# A minibinder at the surface of a DUF2203 family protein

The target, a bacterial DUF2203 family protein, possibly a single domain of it: MPFSDFRVFTIEEANALVPKIARLTERTQRRLDALGAPVDGDKDGLDDAARRIIETWARSVLVHGGQPKGVFTVDFRAPDPNLLWCWAPGERAICHRHFTWESFRDRVSISQRDDFWPGRN

The starting binder, 66 residues with three helices: MSLSYEERLRILEELKAEVLEYLRRLGISSAGTIEKIMNVSIDRFRRSGSEETFDRVVSFFSLFLN

Co-folded model of the target and the binder:
């Protein structure tokens, strides 16, 4: 496969998609809450049903070109091939980024002074 | 070398704690429901003890952390 299977997003393009990703994610959370509400449900199938709900969310994110990471975070490939724009529920816009070899925990705020990083002390 | 039942149970509890900490940091509204579902999954492993059930629970918990 070619090295770049994912769509490249400018920060503006990624931000334009955030409202849709947020709505998909909110619906998924409501579906999980509904699944877990009854005490008398089929407990042997509960994790399978939750897995299907999460997989549907992930597939929807993929259709839009996002990369589903941890539930419910989403990365978007940036023009810099080493960089991912990073979104999490509750964020109204793209406000974090991390390198492709890092995880969500290592993401940094875009508002930080990354463009001065090599000499920043 | 295969893991013991107790080691597998410890791994599942550690993964659960990691997922819950992650969800709390993000303020995820479904965190309580996700915890309930994870507890049901761990109970399935407690009943079976099987490597197959362990692997399924790890796979499920890993969906949350990628």
């Amino acid at each position: 496969m070619p090295f770049s299977d994912f769509r490249v997003f400018t920060i503006e393009e990624a931000n334009a998609l955030v409202p849709k990703i947020a709505r998909l994610t909110e619906r998924t959370q409501r579906r999980l809450d509904a699944l877990g509400a009854p005490v008398d449900g089929d407990k042997d199938g509960l994790d399978d049903a939750a897995r299907r709900i999460i997989e549907t969310w992930a597939r929807s994110v993929l259709v839009h070109g996002g990369q589903p990471k941890g539930v419910f975070t989403v990365d978007f490939r940036a023009p810099d091939p080493n960089l991912l724009w990073c979104w999490a529920p509750g964020e109204r816009a793209i406000c974090h980024r991390h390198f492709t070899w890092e995880s969500f925990r290592d993401r940094v705020s875009i508002s930080q002074r990354d463009d001065f990083w090599p000499g920043r002390n | 070398m295969s893991l013991s039942y107790e080691e597998r149970l410890r791994i599942l509890e550690e993964l659960k704690a990691e997922v819950l900490e992650y969800l709390r940091r993000l303020g995820i509204s479904s965190a309580g429901t996700i915890e309930k579902i994870m507890n049901v999954s761990i109970d399935r492993f407690r009943r079976s003890g099987s490597e197959e059930t362990f692997d399924r629970v790890v796979s499920f918990f890993s969906l949350f952390l990628n």

The site combined helices, strands and loops. The binder's first helix and the loop after it met target Gln29, Phe72, Thr73 and Phe104. Its second helix ran from target Leu32 and Asp33 toward Leu46 and Asp47, and its third crossed target Ala50, Arg51 and Ile54 to reach Val71.

However plausible, the structures and binding effects described here were computed, not measured. Each trial changed the incumbent, the best binder up to that point, and was compared with it.

## Helix 3 and the loop after helix 1

Trial 1 introduced p.Phe60His in helix 3, where phenylalanine had rested against target Asp47, Ala50 and Arg51. The predicted effect on binding was strongly unfavorable. Histidine kept Asp47 and Arg51 but lost Ala50. A smaller, more polar ring probably covered this patch of methyl and methylene groups less well.

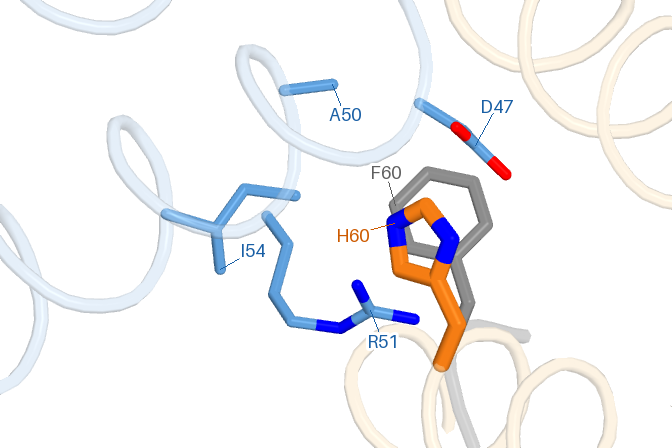
The p.Phe60His change, old side chain in gray and new in orange, with target Asp47, Ala50, Arg51 and Ile54 in blue. Each close-up shows one of several predicted models, with close polar atoms joined by dashes; some don't hold up in repeat predictions, and the text doesn't count them.

Trial 2 modeled p.Ser29His, at a loop serine that hydrogen-bonded to target Gln29. It appeared to leave predicted binding essentially unaffected, so serine stayed. Histidine preserved the bonds to Gln29 and reached target Glu26, but neighboring binder Ser30 lost its bond to target Asp33. Gains and losses may have canceled.

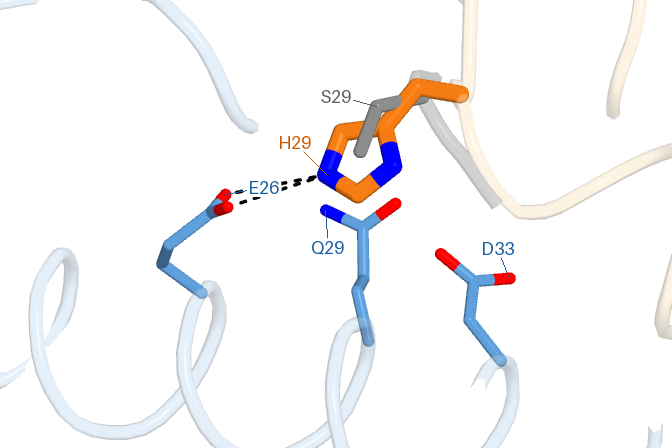
The p.Ser29His change beside target Glu26, Gln29 and Asp33.

Trial 3 combined p.Ser41Tyr in helix 2 with p.Ser59Asp and p.Phe60Lys. Ser41 had grazed target Asp47, Ser59 had hydrogen-bonded to target Arg51, and Phe60 had covered both along with Ala50. The modeled interface was far worse than the incumbent's. The variant could not be placed reliably on the target. Exchanging the ring for a charged chain was a plausible cause, though it was not isolated.

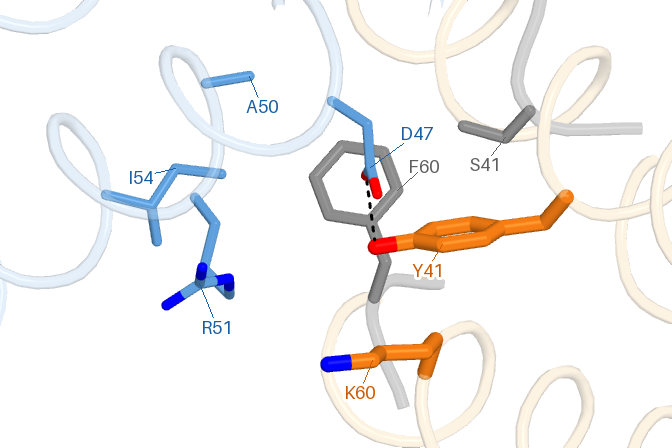
The p.Phe60Lys and p.Ser41Tyr changes with target Asp47, Ala50, Arg51 and Ile54.

Trial 4 made p.Ser30Lys, p.Lys36Ser and p.Leu63Met. Ser30 had bonded to target Gln29 and Asp33, Lys36 to the backbone of target Gly36, and Leu63 had leaned on target Arg51. Against the incumbent, the variant lost on predicted affinity. Lys30 merely lay against Asp33, Ser36 had no lasting contact, and Met63 shifted to target Ile54, Glu55 and the Val71 backbone. Binder Ser29 also released Gln29, so lost hydrogen bonds may have outweighed the new packing.

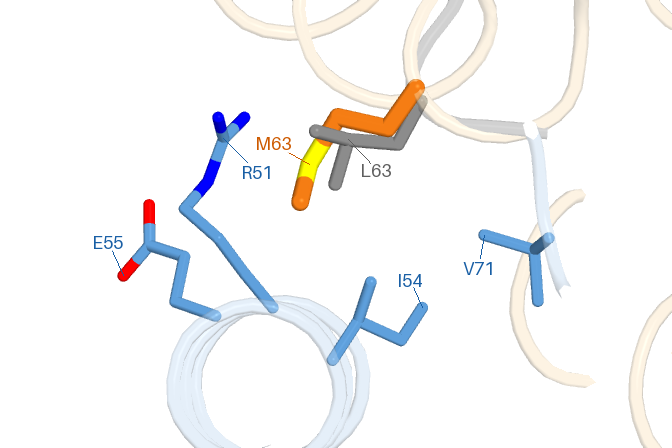
The p.Leu63Met change among target Arg51, Ile54, Glu55 and Val71.

## Around the start of helix 2

Trial 5 paired p.Thr33Ser with p.Ser48Thr, both in helix 2. Thr33 had touched and hydrogen-bonded to target Asp33, whereas Ser48 had no regular partner. The variant was predicted to bind more avidly and became the incumbent. Ser33 kept the bond, Thr48 stayed clear of the target, and binder Ile37 gained target Leu35. Removing a methyl group may have let the helix settle closer, but the two changes were not separated.

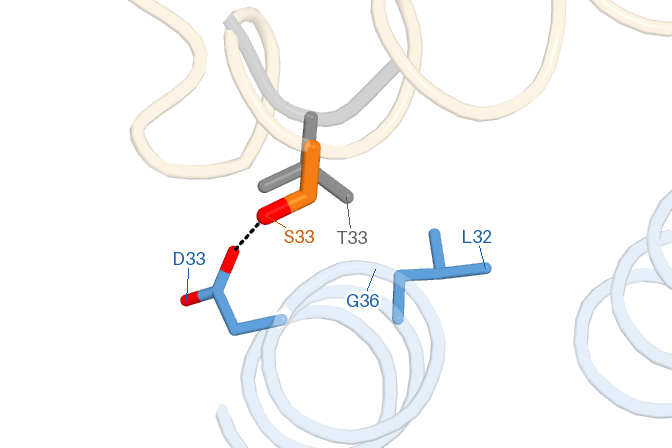
The p.Thr33Ser change near target Leu32, Asp33 and Gly36.

Trial 6 tested p.Ser30Asn, at a loop serine now held to target Gln29 by packing and hydrogen bonds. Predicted affinity sank below the incumbent's. Asparagine bonded to the Gln29 backbone and to target Asp33, but binder Ser29 lost its own bonds to Gln29. As with lysine earlier, a larger residue at 30 seemed to dislodge its neighbor.

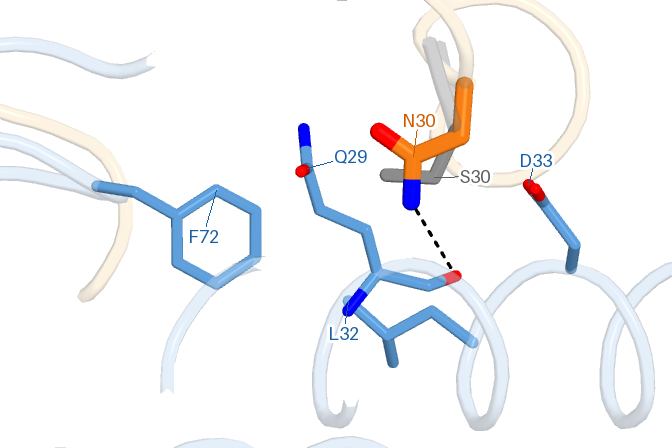
The p.Ser30Asn change with target Gln29, Leu32, Asp33 and Phe72.

## Helix 1 and the target's strands

Trial 7 introduced p.Tyr22Asn in helix 1, where the ring had been lying against target Val71. The predicted effect on binding was favorable, and the change was carried forward. Asn22 made no persistent contact itself. However, binder Asn66 gained a hydrogen bond to the backbone of target Gly70, and the backbone bond to Val71 passed from binder Phe64 to Leu63. Removing the bulky ring may have made room for the binder's C-terminal end.

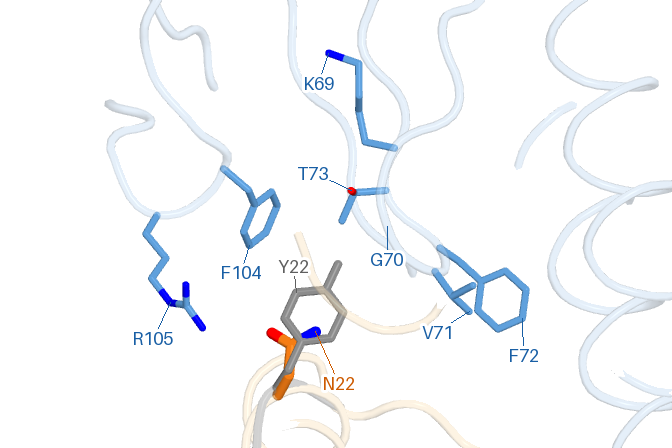
The p.Tyr22Asn change with target Lys69, Gly70, Val71, Phe72, Thr73, Phe104 and Arg105.

## The target's aspartates

Trial 8 modeled p.Arg56Asp in helix 3, at an arginine that by then only brushed target Asp48 and Arg51. It appeared to leave predicted binding about level, and arginine was retained. Aspartate formed a salt bridge with Arg51 but sat close to target Asp47 and Asp48. On this mixed surface, attraction and repulsion probably offset each other.

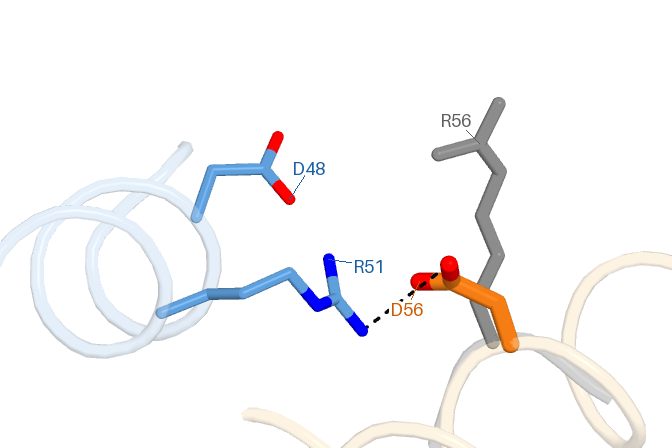
The p.Arg56Asp change facing target Asp48 and Arg51.

Trial 9 made p.Phe60Arg, replacing the ring that spanned target Asp47, Ala50 and Arg51. The modeled interface was much poorer than the incumbent's. Arginine formed salt bridges with target Asp47 and Asp48, yet it left Ala50 and approached the like charge of Arg51, to which binder Ser59 no longer bonded. Ion pairs apparently could not replace nonpolar cover at this position.

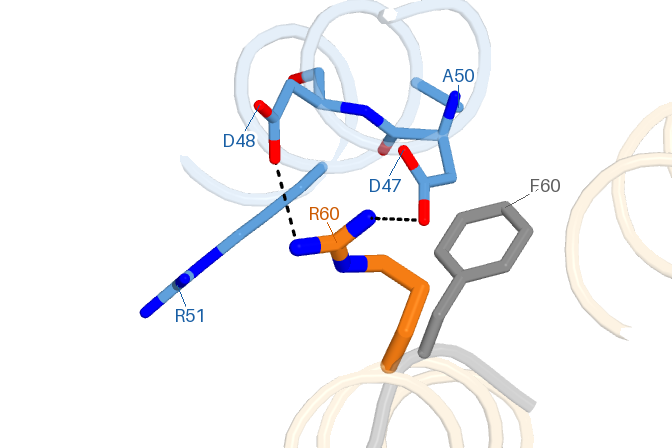
The p.Phe60Arg change with target Asp47, Asp48, Ala50 and Arg51.

Trial 10 tested p.Ser33Glu, at the serine hydrogen-bonded to target Asp33. Against the incumbent, the variant lost on computed affinity. Glutamate touched target Asp33 and Gly36 but made no hydrogen bond. Threonine and serine could each donate one to the aspartate, whereas a carboxylate normally cannot, which probably explained the decline.

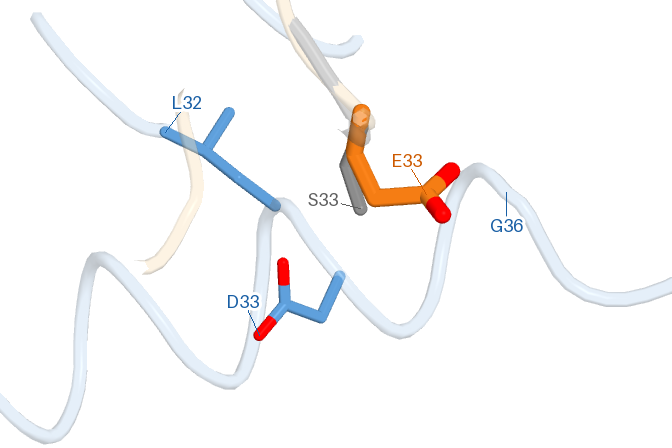
The p.Ser33Glu change beside target Leu32, Asp33 and Gly36.

## Packing along the helices

Trial 11 combined p.Ser41Arg, p.Leu63Tyr and p.Leu65Thr. Ser41 had come to hydrogen-bond with target Asp47, Leu63 had contacted target Arg51 and the Val71 backbone, and Leu65 had skimmed target Gly70. The variant was predicted to bind far less avidly. Tyr63 bonded to target Glu55 and Thr65 remained peripheral, while Arg41 lost Asp47. Binder Ile37 came away from target Leu35, Leu46 and Asp47, suggesting that the added bulk had disturbed the seating of helix 2.

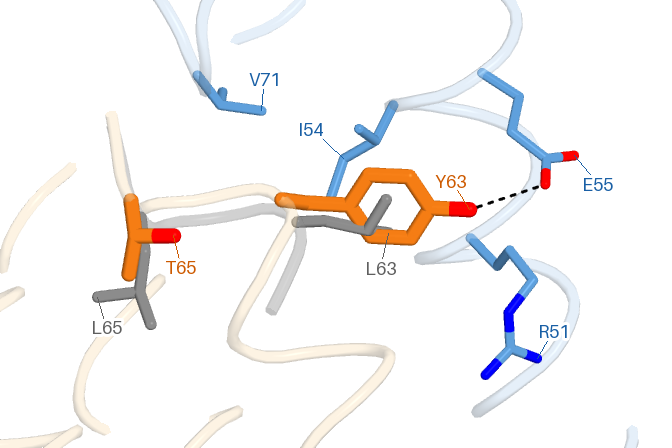
The p.Leu63Tyr and p.Leu65Thr changes with target Arg51, Ile54, Glu55 and Val71.

Trial 12 placed p.Leu23Lys and p.Leu26Arg in helix 1. Leu23 had lightly touched target Val71, and Leu26 had sat against target Thr73 and Phe104. Predicted affinity fell far below the incumbent's. Lys23 found no stable partner, Arg26 kept only Phe104, and the following loop lost hydrogen bonds to target Gln29. Charged side chains probably suited this largely nonpolar patch poorly.

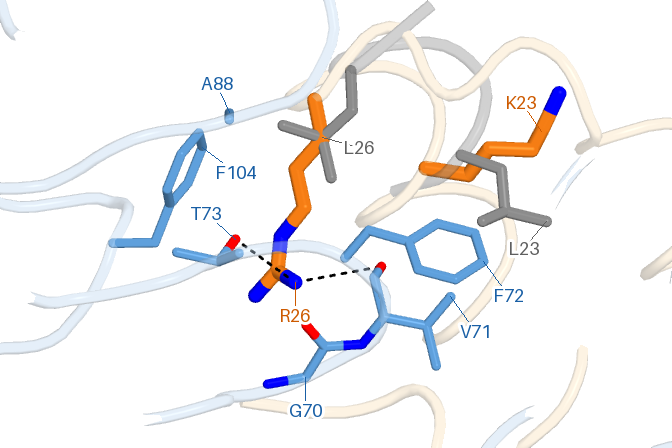
The p.Leu26Arg and p.Leu23Lys changes with target Gly70, Val71, Phe72, Thr73, Ala88 and Phe104.

Trial 13 brought together p.Ser41Phe, p.Ser59Val and p.Phe60Leu. The serines had bonded to target Asp47 and Arg51 respectively, and Phe60 had covered those residues and Ala50. The predicted effect on binding was strongly unfavorable. Phe41 occupied target Leu46, Asp47 and Ala50, the very residues that binder Ile37 lost. Val59 lost the hydrogen bond, and Leu60 reached only Arg51. The ring at 41 may have displaced useful packing.

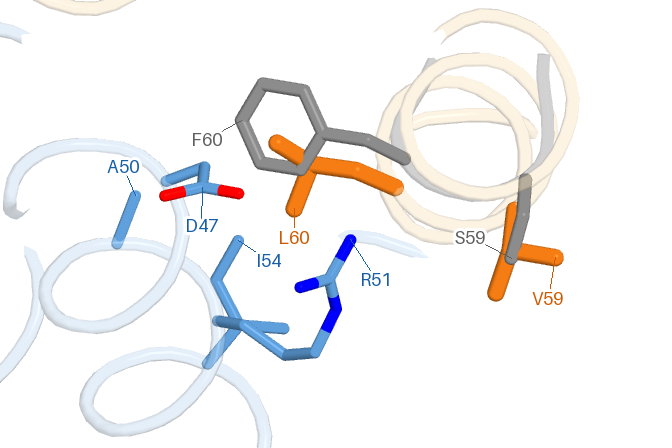
The p.Phe60Leu and p.Ser59Val changes near target Asp47, Ala50, Arg51 and Ile54.

Trial 14 modeled p.Ser41Met with p.Phe60Leu, again removing the hydroxyl bonded to target Asp47 and the ring over Asp47, Ala50 and Arg51. Predicted binding appeared roughly unchanged, and the incumbent stood. Leu60 kept all of phenylalanine's partners, and Met41 lay on target Leu46 and Asp47. Leucine could therefore serve at 60 in this setting, which pointed to Phe41 or Val59 as the likelier trouble in trial 13.

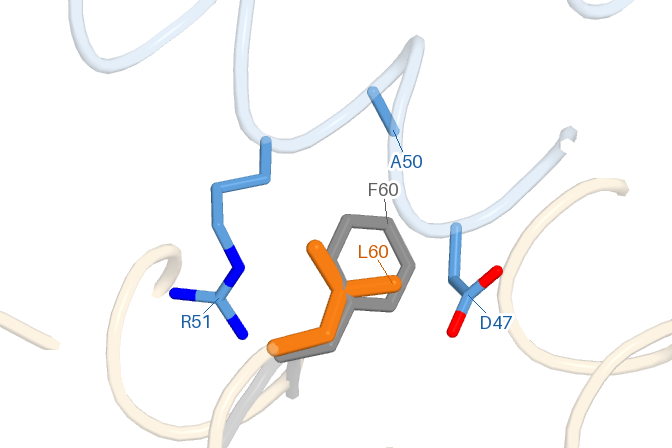
The p.Phe60Leu change with target Asp47, Ala50 and Arg51.

## The loop and the end of helix 3

Trial 15 combined p.Ser30Ala, p.Val40Ala and p.Phe64Met. Ser30 had bonded to target Gln29, Val40 had touched target Lys43 and Leu46, and Phe64 had rested on target Ile54 and Val71. The modeled interface was better than the incumbent's, and all three changes were kept. Ala30 retained the backbone bond to Gln29, and Ala40 retained Lys43. Met64 preserved the packing and took over the backbone bond to Val71, while binder Asn22 reached target Phe104 and Arg105. Smaller or more flexible side chains may have allowed a closer fit, though no single change could be credited.

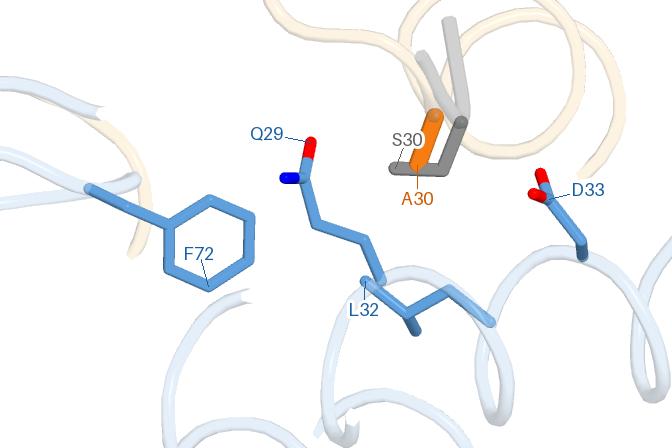
The p.Ser30Ala change with target Gln29, Leu32, Asp33 and Phe72.

Trial 16 made p.Ser29Thr, p.Ser59Asn and p.Met64Leu. The serines had hydrogen-bonded to target Gln29 and Arg51 respectively, and Met64 had contacted target Ile54 and Val71. The variant roughly tied with the incumbent on predicted affinity and was not adopted. Thr29 and Asn59 reproduced those bonds, and Leu64 held Val71 while losing Ile54. Similar chemistry at each position seemed to be enough.

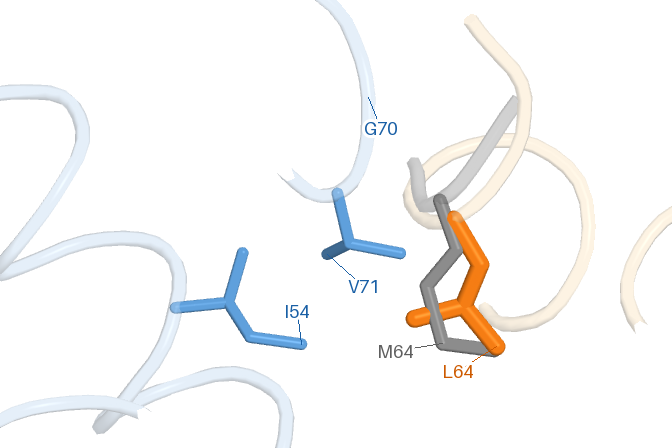
The p.Met64Leu change near target Ile54, Gly70 and Val71.

Trial 17 tested p.Ser29Ala, p.Ser41Asp and p.Met64Arg. Ser29 had bonded to target Gln29, Ser41 now only grazed target Asp47, and Met64 had lain on target Ile54 and Val71. The variant was expected to bind far less avidly. No trustworthy binding arrangement emerged. A missing hydroxyl, an acid beside Asp47 and a charge on a hydrophobic patch could each have contributed.

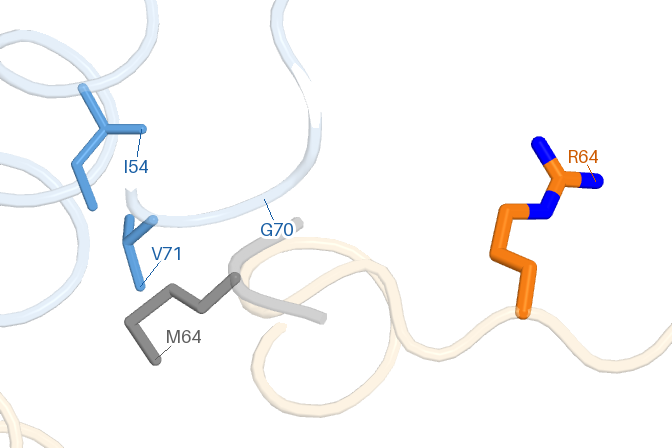
The p.Met64Arg change, laid onto the earlier design's pose, with target Ile54, Gly70 and Val71.

## Contacts of helices 1 and 3

Trial 18 introduced p.Glu18Val, p.Leu23Met and p.Leu63Ile. Glu18 had scarcely reached target Arg105, Leu23 had touched target Val71, and Leu63 had spanned target Arg51, Ile54 and Glu55. Predicted affinity stayed about level, leaving the incumbent in place. Val18 had no regular contact, Met23 kept Val71, and Ile63 gave up only Glu55. The nonpolar packing was largely conserved, which probably explained the tie.

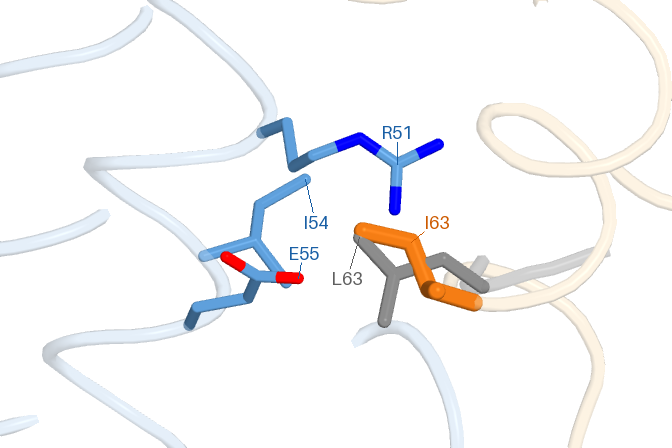
The p.Leu63Ile change with target Arg51, Ile54 and Glu55.

Trial 19 combined p.Leu26Val, p.Ala30Asp and p.Asn66Pro. Leu26 had rested on target Thr73 and Phe104, and Ala30 on target Gln29. The terminal Asn66 had hydrogen-bonded to target Thr73 and the Lys69 backbone. The predicted effect on binding was unfavorable. Val26 kept its partners, but Asp30 lost contact and Pro66 only leaned on Lys69. Proline lacks asparagine's hydrogen-bonding side chain, and Asp30 may have been repelled by target Asp33, although neither effect was isolated.

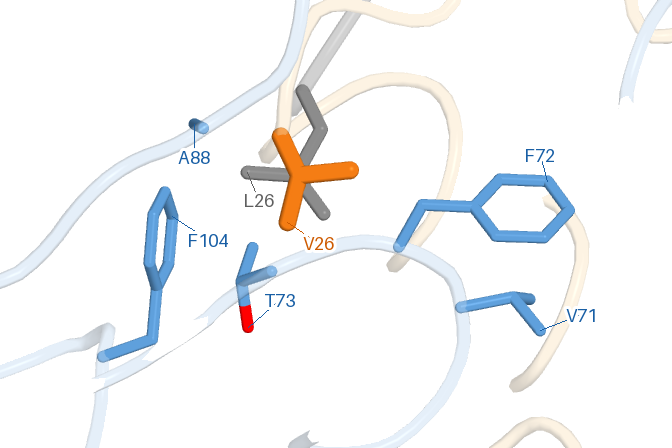
The p.Leu26Val change with target Val71, Phe72, Thr73, Ala88 and Phe104.

## The assembled interface

The best design overall came from trial 15: MSLSYEERLRILEELKAEVLENLRRLGISAAGSIEKIMNASIDRFRRTGSEETFDRVVSFFSLMLN

It carried p.Tyr22Asn, p.Ser30Ala, p.Thr33Ser, p.Val40Ala, p.Ser48Thr and p.Phe64Met. Its interface was modeled with confidence, and its predicted binding was far better than that of the starting binder.

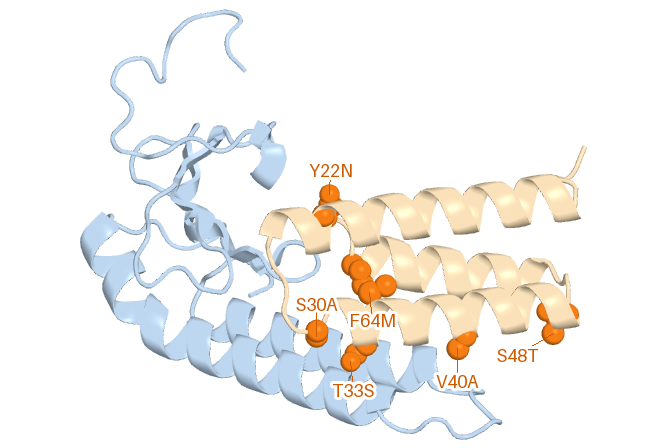
The whole final complex, with the target in pale blue, the binder in pale orange and the side chains that differ from the start as orange spheres.

The predictions favored nonpolar side chains at the main packing positions. Binder position 60 called for phenylalanine, or possibly leucine, over target Ala50 and Arg51. Ile37 lay on target Leu35, Leu46 and Ala50, and Leu26 on target Thr73 and Phe104. Leucine or isoleucine suited binder position 63, and methionine or leucine suited 64, beside target Ile54 and Val71.

Around this packing, the predictions favored compact residues and simple hydrogen bonds. That meant a hydrogen-bonding side chain at binder position 29 and alanine or serine at 30, both against target Gln29. It also meant serine at 33 for target Asp33, serine or asparagine at 59 for target Arg51, and asparagine rather than tyrosine at 22.

The choices to avoid, on the same predictions, were histidine or a charged residue at binder position 60, glutamate at 33, and anything larger than serine at 30. Charges at 23, 26 and 64, and aromatic or charged residues at 41, were also suspect, although they were tested only in combination. New salt bridges never made up for lost nonpolar packing.